A helical surface that mixes exposed hydrocarbon with charges of both signs poses an awkward chemical problem. A binder has to cover the greasy parts without stranding the charged groups beside them, which are costly to strip of water unless they find a partner. The target here was such a surface, on an antitoxin Xre-like helix-turn-helix domain-containing protein from Gammaproteobacteria, and the binder was an antibody Fv. Every structure described, and every gain, loss or tie in binding, was a computational estimate and not a measurement.

Target sequence: MTARTREQPDPAMVLSKAVLNAARQLTLRQDELGRVLGVHRSAITRLKKNLDLQPDSKQGELALLLIRAARALFALTGGDEDWIRHFMRSPNHLTDV

Starting antibody: VH: EVQLVESGGGLIQPGGSLRLSCAASGLTISDKYMHWVRQAPGKGLEWVSVLDLDGNTYYADSVKGRFTISRNNSKNTLYLQMNSLRAEDTAIYYCARLYGFGLDSWGQGTLVTVSS VL: DIQMTQSPSSVSASVGDRVTITCRASQGVDFELAWYQQKPGKAPQLLIYAAEYLQSGVPPRFSGSGSGTDFTLTITSLQPEDFASYYCQQSYDKTSLTFGGGTKVEIK

Structure prediction before any mutation:
């Protein structure tokens, strides 16, 4: 990092970090996250590096919906990671994406 | 530099019509959530309408059926057609862009006065 | 329709004071809450987005907190340029944004 620190995060960085965290909490693989966002897994690799998911895009809209779903599920289950994993792998939950 | 410039405000009698324009530069309105927000004199901010990424339109109940939001992509301009105007529509009208989590770009507003 | 209740409606304060403004949503809006500053005769300006992140150019004496239904804007060490009106606004429903009623911060 240069002597001059990064400026305050912008909405793209905030959205990017939130959706990656949501995917981790929901135990989504990179290809599964790609299917949710309507992109190839290679775009997820770039997203992890660049944190540049644009909020005013269709991908950004889908990301926000995933974040909301993750937050709702986390609240419903009290953060029970094993229950979340079981729920996410139940028939027809993720395959519809 | 993003700029949003409203125009078309003025004095109009109740029942009249006006069309507001919002000319944009530094952003392309066709792929943005574009909003109208109004503020009556001495009052707070009131959301009026949005044009979403797919071109769908939504309105506050207070204006639904009377106002129409639209855009002209080749002119990079957002519009608000206001029909059947009432005294309570008197306000400064702002256009604004929603970027993720906030209205981060605002015009300076155009005043609409509905009075006899 | 998500109602936003903002308090207080006004506050009198001196330069250097700490000012706290609250906003309550009628239903959960997660972190999708923004704060705006409006000076007389000017358009509103975004201060804070996603409940806690400062917009570019906003001084660090401003901070936001909260999630779900209860949110707070804090100004630590009020400056002369901070005398203005402040509004919260939810974007959880992007097809029906709603603002709080506003808080006017005035010179004591």
């Amino acid at each position: 990092m240069t002597a001059r620190t990064r400026e305050q995060p912008d909405p793209a960085m905030v959205l990017s970090k939130a959706v990656l965290n949501a995917a981790r909490q929901l135990t989504l693989r990179q290809d599964e996250l790609g299917r949710v966002l309507g992109v190839h897994r290679s775009a997820i690799t770039r997203l992890k590096k660049n944190l540049d998911l644009q909020p005013d895009s269709k991908q950004g809209e889908l990301a926000l919906l995933l974040i909301r779903a993750a937050r709702a599920l986390f609240a419903l289950t009290g953060g029970d990671e094993d229950w979340i994993r079981h729920f996410m792998r139940s028939p027809n939950h993720l395959t519809d994406v | 530099e993003v700029q949003l410039v409203e125009s078309g405000g003025g004095l109009i009698q109740p029942g009249g019509s006006l069309r507001l324009s919002c000319a944009a530069s530094g952003l392309t309105i066709s792929d943005k959530y574009m909003h109208w927000v109004r503020q009556a004199p001495g009052k707070g901010l009131e959301w009026v309408s949005v044009l979403d990424l797919d071109g769908n339109t939504y309105y506050a109940d207070s204006v639904k059926g009377r106002f129409t939001i639209s855009r002209n992509n080749s002119k990079n301009t957002l519009y608000l057609q206001m029909n059947s105007l009432r005294a309570e529509d008197t306000a400064i009208y702002y256009c604004a862009r929603l970027y993720g989590f906030g209205l981060d770009s605002w015009g300076q507003g155009t005043l609409v006065t509905v009075s006899s | 329709d998500i109602q936003m209740t903002q308090s207080p409606s006004s506050v009198s304060a001196s330069v250097g004071d700490r000012v706290t403004i609250t906003c309550r949503a009628s239903q959960g809006v997660d972190f999708e809450l923004a704060w705006y500053q409006q000076k007389p005769g000017k358009a509103p300006q975004l201060l804070i987005y996603a409940a806690e992140y400062l917009q570019s150019g906003v001084p660090p004496r401003f901070s936001g907190s909260g999630s779900g239904t209860d949110f707070t804007l804090t100004i630590t060490s009020l400056q002369p340029e901070d005398f203005a009106s402040y509004y919260c606004q939810q974007s959880y429903d992007k097809t029906s944004l709603t603002f709080g009623g506003g808080t006017k911060v005035e010179i004591k």

Numbering runs sequentially along each chain, without an antibody numbering scheme, and antibody residues are marked VH or VL. On the target, helices supplied nonpolar Pro11, Val14, Leu15, Leu64 and Ile67, along with charged Lys58, Glu61, Arg68 and Arg71. Loops contributed Gln8 to Asp10 and Gln54 to Ser57. Each variant was compared with the baseline, the best design up to that point, which was initially the starting antibody.

## Variant 1: VH 53 and VL 31

This variant had tyrosine in place of both VH Leu53 and VL Phe31. The leucine, in CDR-H2, had rested against target Asp56, Ser57 and Glu61, and the phenylalanine, in CDR-L1, against Ile67 and Arg71. The model indicated that these mutations would probably compromise binding severely. No reliable complex emerged. A hydroxyl may have been unwelcome beside Ile67, but neither mutation was tested alone.

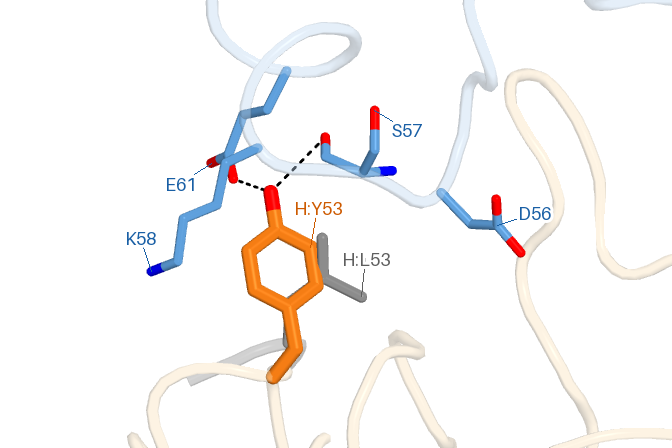
Tyrosine (orange) in place of VH Leu53 (gray), with target Asp56, Ser57, Lys58 and Glu61 in blue. In every panel, a dashed line is a polar contact in that particular model; the discussion ignores those that don't recur across predictions.

## Variant 2: VH 100

Aspartate went in place of VH Gly100, a CDR-H3 residue that only grazed target Pro55. As a result, a great deal of predicted affinity was lost. The antibody could not be placed with confidence. Glycine fits tight spaces and permits unusual backbone angles, so any side chain may have been a burden here, perhaps compounded by a negative charge near target Asp56.

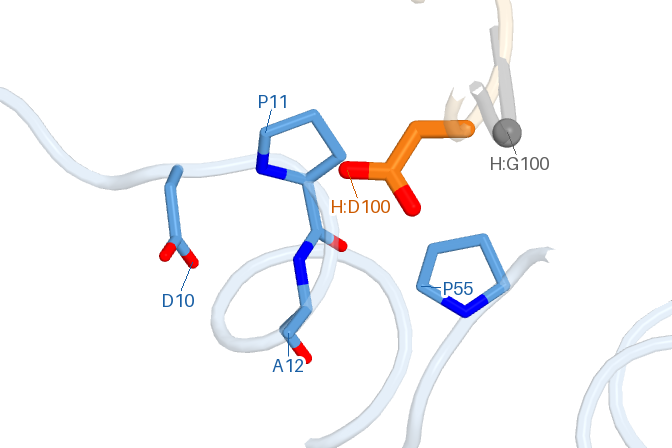
Aspartate in place of VH Gly100, laid onto the baseline's pose, with target Asp10, Pro11, Ala12 and Pro55.

## Variant 3: VH 100 and VL 53

Methionine in place of VH Gly100, beside target Pro55, came with valine in place of VL Tyr53, whose ring lay on target Pro9 and Val14. In this model, the pair appeared to leave the antibody far worse at binding. Its position on the target was uncertain. Methionine may have crowded CDR-H3, while the short valine may have left the nonpolar patch uncovered.

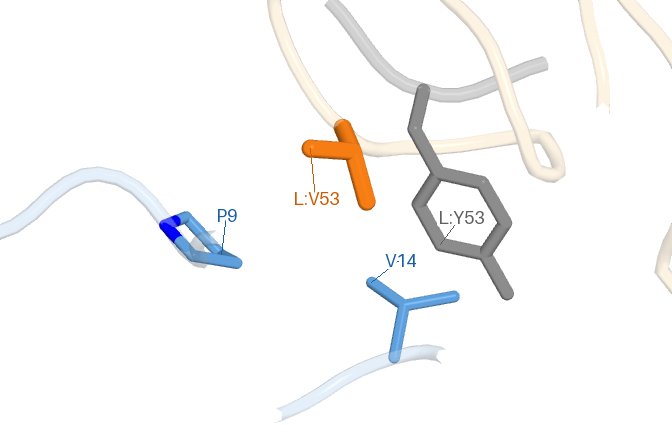
Valine in place of VL Tyr53, with target Pro9 and Val14.

## Variant 4: VL 49 and VL 54

Threonine went in place of both VL Tyr49 and VL Leu54. The tyrosine, though a framework residue, covered target Asp10, Pro11 and Val14 and hydrogen-bonded to the backbone of Pro9; the leucine merely brushed Gln8 and Pro9. Predicted binding went down sharply. There was no dependable structure to inspect, but losing the broad ring seemed the likelier cause, since threonine offers much less surface.

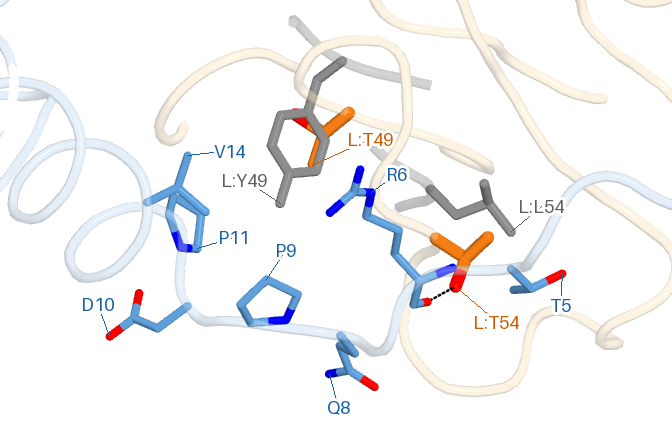
Threonines in place of VL Tyr49 and VL Leu54, with target residues including Gln8, Pro9, Pro11 and Val14.

## Variant 5: VH 101 and VL 53

Tyrosine in place of VH Phe101, which touched target Leu15, was combined with arginine in place of VL Tyr53, the cover for target Pro9 and Val14. With these mutations, binding would probably be badly weakened, according to the model. No trustworthy pose was found. Both brought extra polarity to hydrocarbon surfaces, and either could have carried a cost in lost hydration.

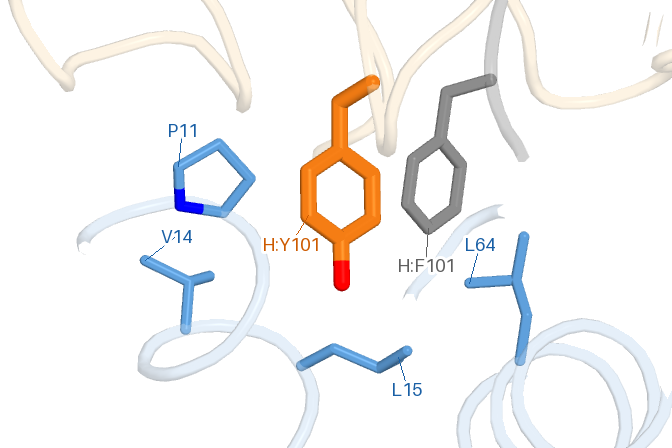
Tyrosine in place of VH Phe101, with target Pro11, Val14, Leu15 and Leu64.

## Variant 6: VH 53 and VH 101

Here lysine stood in place of VH Leu53, next to target Asp56, Ser57 and Glu61, and tyrosine again stood in place of VH Phe101, next to target Leu15. Computed affinity fell steeply. The binding geometry was unresolved, so nothing showed whether lysine could pair with the nearby acids. The tyrosine shared with the previous variant became a suspect, although it was never isolated.

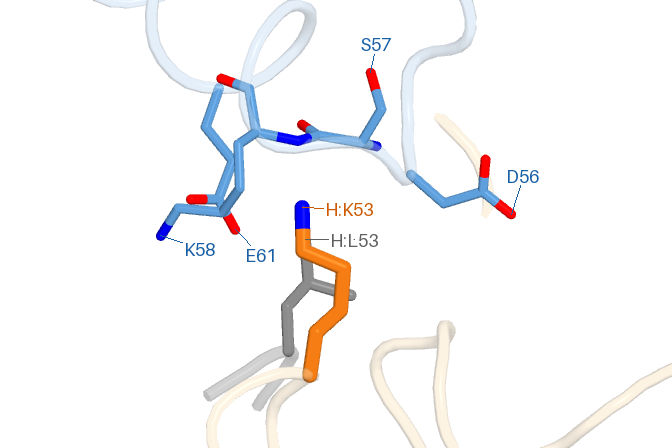
Lysine in place of VH Leu53, laid onto the baseline's pose, with target Asp56, Ser57, Lys58 and Glu61.

## Variant 7: VH 53 and VL 30

Tryptophan in place of VH Leu53, which contacted target Asp56, Ser57 and Glu61, accompanied phenylalanine in place of VL Asp30, which formed a salt bridge with target Arg71. In the model, the antibody appeared better at binding, and both mutations entered the baseline.

The tryptophan kept the leucine's partners, the phenylalanine lay against target Arg68 and Arg71, and VH Phe101 gained contact with Pro11. An exposed salt bridge is often worth little because water competes for both charges, whereas a ring can cover arginine's flat head and aliphatic stem. That exchange may have helped, as may the broader face of tryptophan; the credit could not be divided.

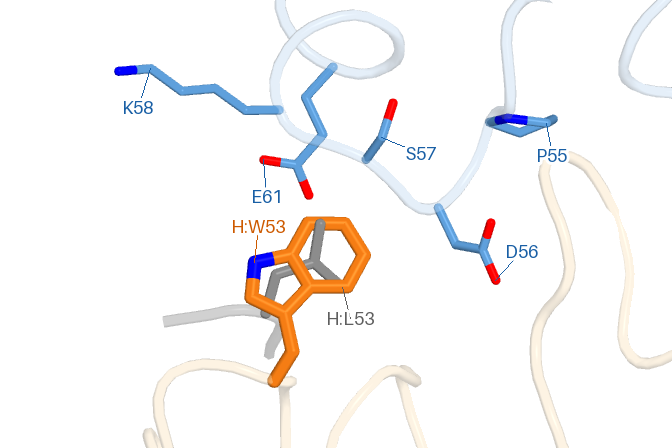
Tryptophan in place of VH Leu53, with target Pro55, Asp56, Ser57, Lys58 and Glu61.

## Variant 8: VH 99

Arginine went in place of VH Tyr99, which spanned target Pro11, Pro55 and Asp56 and hydrogen-bonded to Gln54. Modelled binding dropped heavily, and the complex had no convincing arrangement. Aromatic faces sit well against proline rings, and a flexible cation probably could not replace that fit, even with acidic residues nearby.

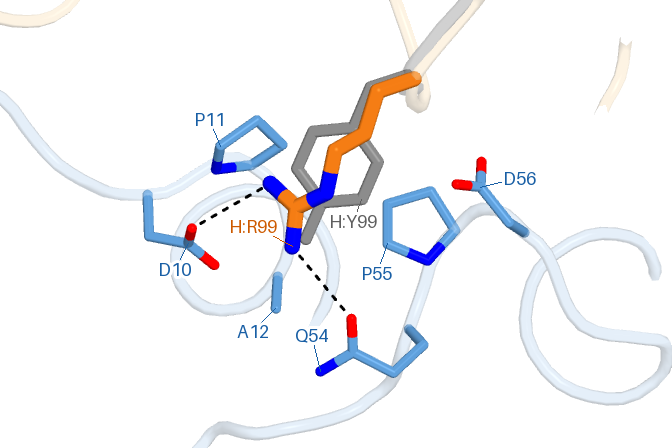
Arginine in place of VH Tyr99, with target residues including Pro11, Gln54, Pro55 and Asp56.

## Variant 9: VL 32 and VL 49

This variant had tyrosine in place of VL Glu32 and phenylalanine in place of VL Tyr49. The glutamate had touched target Leu64 and formed a salt bridge with Arg68; Tyr49 had covered Pro11 and Val14 and bonded to the Pro9 backbone. These mutations would probably impair binding greatly, by the model's estimate. No pose was credible. Phenylalanine removed only a hydroxyl, so replacing Arg68's charge partner with a bulky ring seemed the more disruptive step.

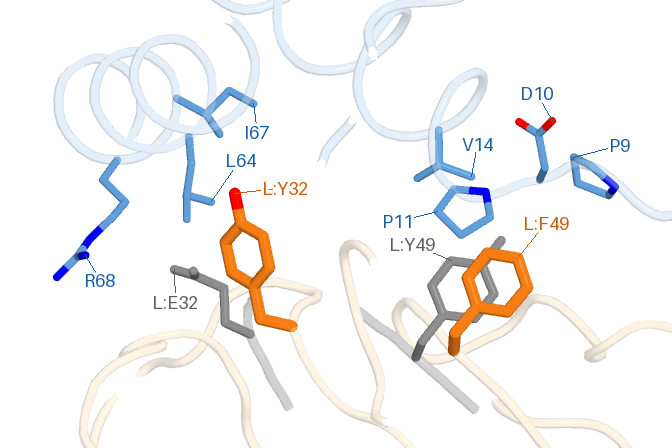
Phenylalanine in place of VL Tyr49 and tyrosine in place of VL Glu32, with target residues including Pro11, Val14, Leu64 and Arg68.

## Variant 10: VH 33 and VL 30

Glutamine in place of VH Tyr33, a hydrogen-bond partner of target Glu61, came with tyrosine in place of VL Phe30, which lay on target Arg68 and Arg71. As a result, predicted affinity was lost. The new ring kept both arginine contacts, but the glutamine found no lasting partner. VH Asp54 now sat near the like-charged Glu61, and VH Lys32 lost its salt bridge with target Asp56. These shifts suggested, without proving, that the trouble lay in VH.

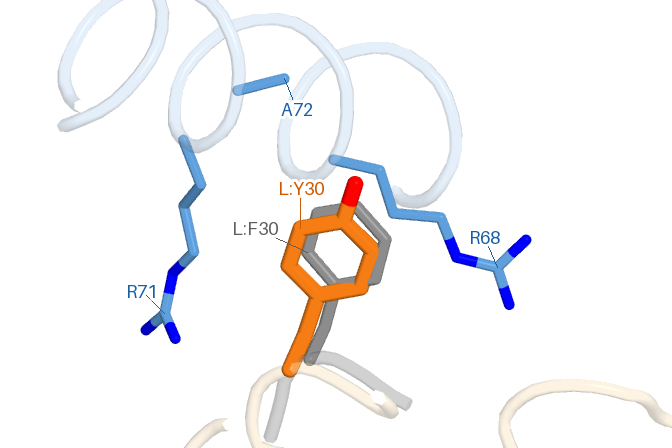
Tyrosine in place of VL Phe30, with target Arg68, Arg71 and Ala72.

## Variant 11: VH 52

Serine went in place of VH Asp52, which made no persistent contact with the target. In this model, the mutation appeared to leave the antibody better at binding, and it joined the baseline.

The serine made no steady contact either, but its neighbours changed. VH Tyr33 settled against target Glu61, and VH Trp53 hydrogen-bonded to it, while target Asp56 lost its contact with Trp53 and its salt bridge with VH Lys32. Removing a negative charge near this acidic region may have let the surrounding side chains fit better. A residue evidently need not touch the target to matter.

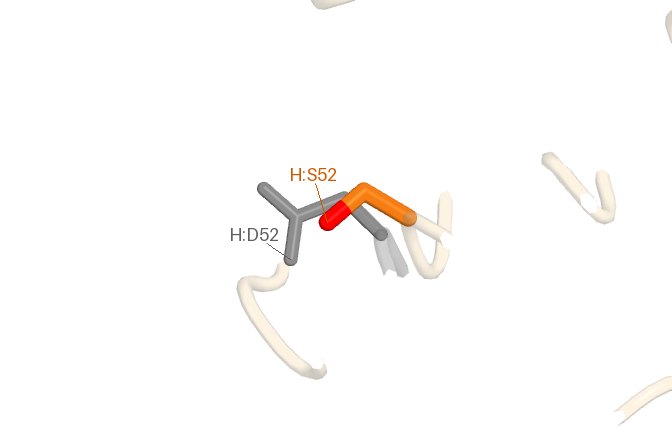
Serine in place of VH Asp52, with no target residue close enough to be drawn.

## Variant 12: VH 33 and VL 49

Asparagine in place of VH Tyr33 was paired with phenylalanine in place of VL Tyr49. The VH tyrosine had touched and hydrogen-bonded to target Glu61; the VL tyrosine had covered Pro11 and Val14 and bonded to the Pro9 backbone. Predicted binding went up, and both mutations were carried forward.

Target Asp56 gained hydrogen bonds from the asparagine and the VH Gly100 backbone, and regained contact with VH Trp53, although VH Asp54 came close to Glu61. The short amide may have suited a spot where the longer glutamine found no partner. The phenylalanine covered target Asp10, Pro11 and Val14, so the hydroxyl appeared dispensable, which strengthened suspicion of the VL Glu32 mutation in variant 9.

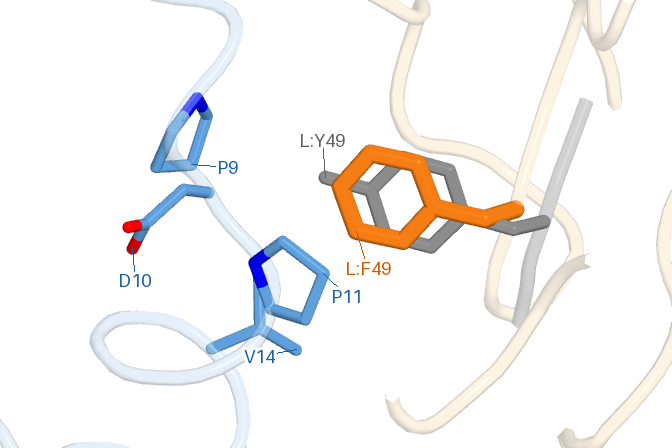
Phenylalanine in place of VL Tyr49, with target Pro9, Asp10, Pro11 and Val14.

## Variant 13: VH 100

Valine went in place of VH Gly100, whose backbone now bonded to target Asp56. The prediction was that binding would probably be greatly compromised. Valine touched target Pro11 and Pro55, and VH Phe101 reached Val14, but the backbone bond disappeared. VL Phe31 also lost target Leu64, and VL Phe49 lost Asp10. Even an uncharged side chain seemed to disturb the wider fit, outweighing its own new contacts.

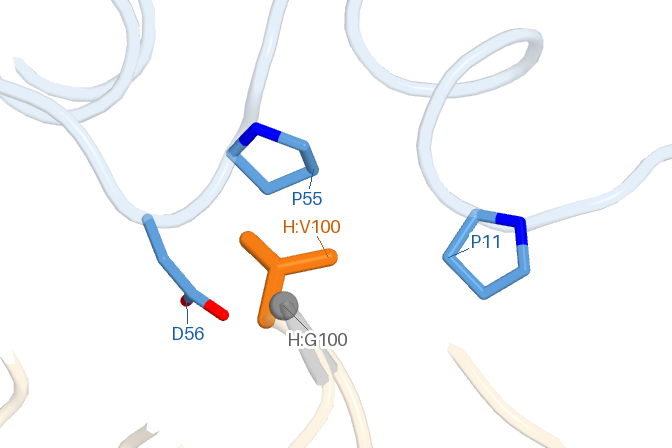
Valine in place of VH Gly100, with target Pro11, Pro55 and Asp56.

## Variant 14: VH 33 and VL 92

Serine in place of VH Asn33, which bonded to target Asp56, came with phenylalanine in place of VL Tyr92, which lay against target Arg68 and bonded to it through the backbone. Computed affinity was neither appreciably gained nor lost, and the baseline stood.

Phenylalanine preserved both interactions, neither of which needed a hydroxyl. Serine only skimmed Asp56, and the VH Gly100 bond to it vanished. Those hydrogen bonds were therefore probably not essential, unless the other mutation offset their loss.

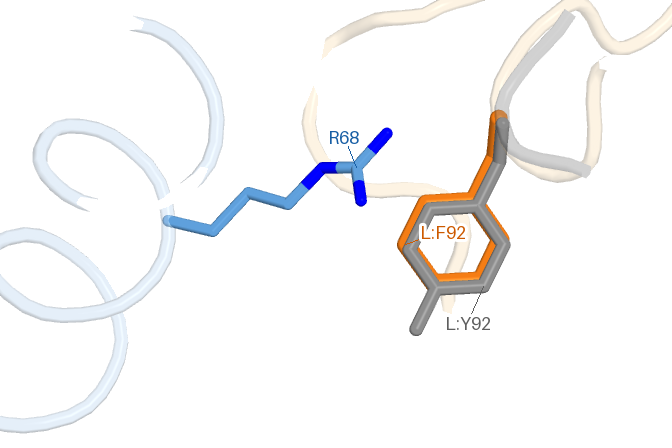
Phenylalanine in place of VL Tyr92, with target Arg68.

## Variant 15: VH 100 and VL 54

Asparagine stood in place of VH Gly100, the backbone partner of target Asp56, and serine in place of VL Leu54, which lightly touched target Gln8. The modelled antibody appeared much worse at binding and had no well-defined position. Asparagine can often mimic glycine's backbone angles, so lack of room was a plausible cause, though the serine could also have contributed.

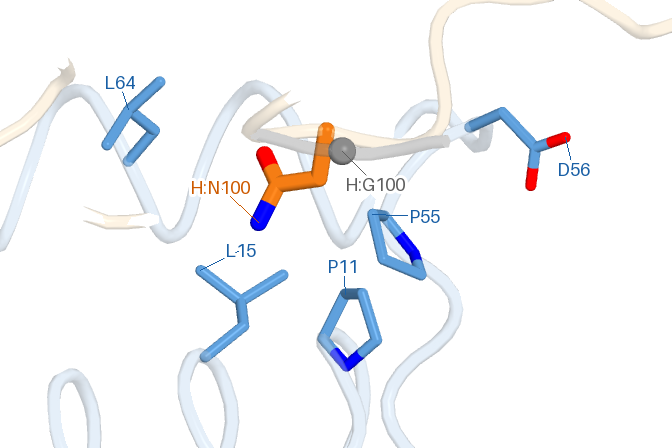
Asparagine in place of VH Gly100, with target Pro11, Leu15, Pro55, Asp56 and Leu64.

## Variant 16: VL 30 and VL 52

Isoleucine in place of VL Phe30, which covered target Arg68 and Arg71, accompanied aspartate in place of VL Glu52, which had no steady target contact. Expected binding went far down.

Isoleucine still touched both arginines, and the aspartate remained unengaged. However, VL Phe31 lost target Leu64 and Arg71, and VH Gly100 lost its bond to Asp56, while VH Phe101 gained Val14 and Leu64. A branched side chain may have been a poor substitute for a flat ring, but the contacts did not fully explain so large a loss.

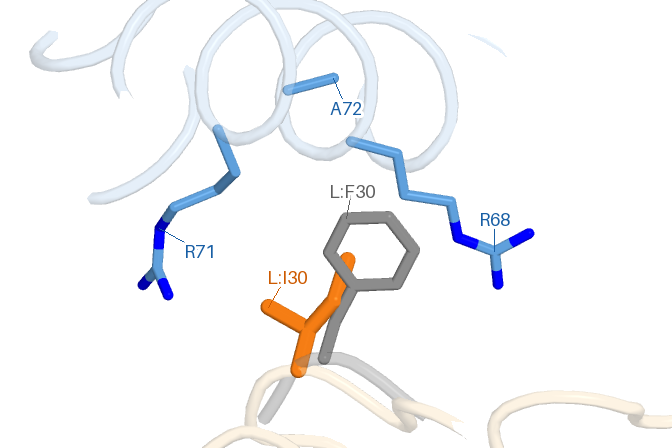
Isoleucine in place of VL Phe30, with target Arg68, Arg71 and Ala72.

## Variant 17: VL 54

Valine went in place of VL Leu54, at the fringe of the interface by target Gln8. The model suggested that binding would probably be almost untouched, and the baseline was kept. Valine just reached target Pro9, VL Phe49 gained contact with Pro9, and VH Tyr99 touched and hydrogen-bonded to Asp10. These additions brought no clear benefit, and the position seemed to tolerate a smaller nonpolar residue.

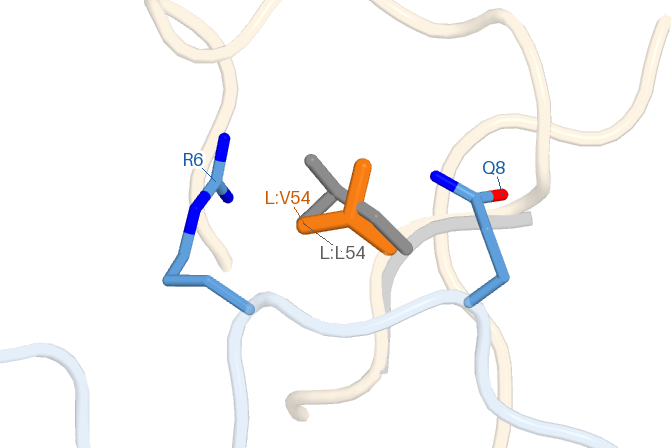
Valine in place of VL Leu54, with target Arg6 and Gln8.

## The resulting design

The best design overall was variant 12, with a confidently modelled interface and far better predicted binding than the start. Its new residues were VH Asn33, Ser52 and Trp53, and VL Phe30 and Phe49.

Final antibody: VH: EVQLVESGGGLIQPGGSLRLSCAASGLTISDKNMHWVRQAPGKGLEWVSVLSWDGNTYYADSVKGRFTISRNNSKNTLYLQMNSLRAEDTAIYYCARLYGFGLDSWGQGTLVTVSS VL: DIQMTQSPSSVSASVGDRVTITCRASQGVFFELAWYQQKPGKAPQLLIFAAEYLQSGVPPRFSGSGSGTDFTLTITSLQPEDFASYYCQQSYDKTSLTFGGGTKVEIK

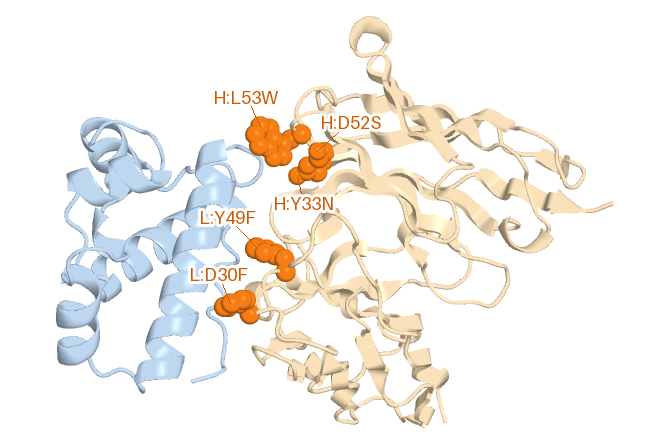
The final complex, with the target in pale blue, the antibody in pale orange and the mutated side chains as orange spheres.

## What this target wants

The predictions favored aromatic cover for the target's nonpolar surface: VH Tyr99 on Pro11 and Pro55, VH Phe101 on Pro11 and Leu15, VL Phe49 and Tyr53 around Val14, and VL Phe31 on Leu64 and Ile67. Around target Arg68 and Arg71, they favored rings at VL 30 and VL 92, with VL Glu32 retained as the charge partner of Arg68. Near target Asp56 and Glu61, they favored tryptophan at VH 53, a small polar residue at VH 33, and serine over aspartate at VH 52.

The clearest things to avoid were a side chain at VH 100, where every variant lacking glycine fared far worse, and arginine at VH 99. Shrinking the rings at VL 49 and VL 53, or adding hydroxyls at VH 101 and VL 31, also looked unfavorable, though only in paired mutations. Like charges remained close between VH Asp54 and target Glu61, and between VL Lys94 and target Arg68, and relieving them was untested. Overall, the predictions favored flat rings against prolines, aliphatic patches and arginines, less negative charge facing the acidic region, and a glycine that let CDR-H3 sit close.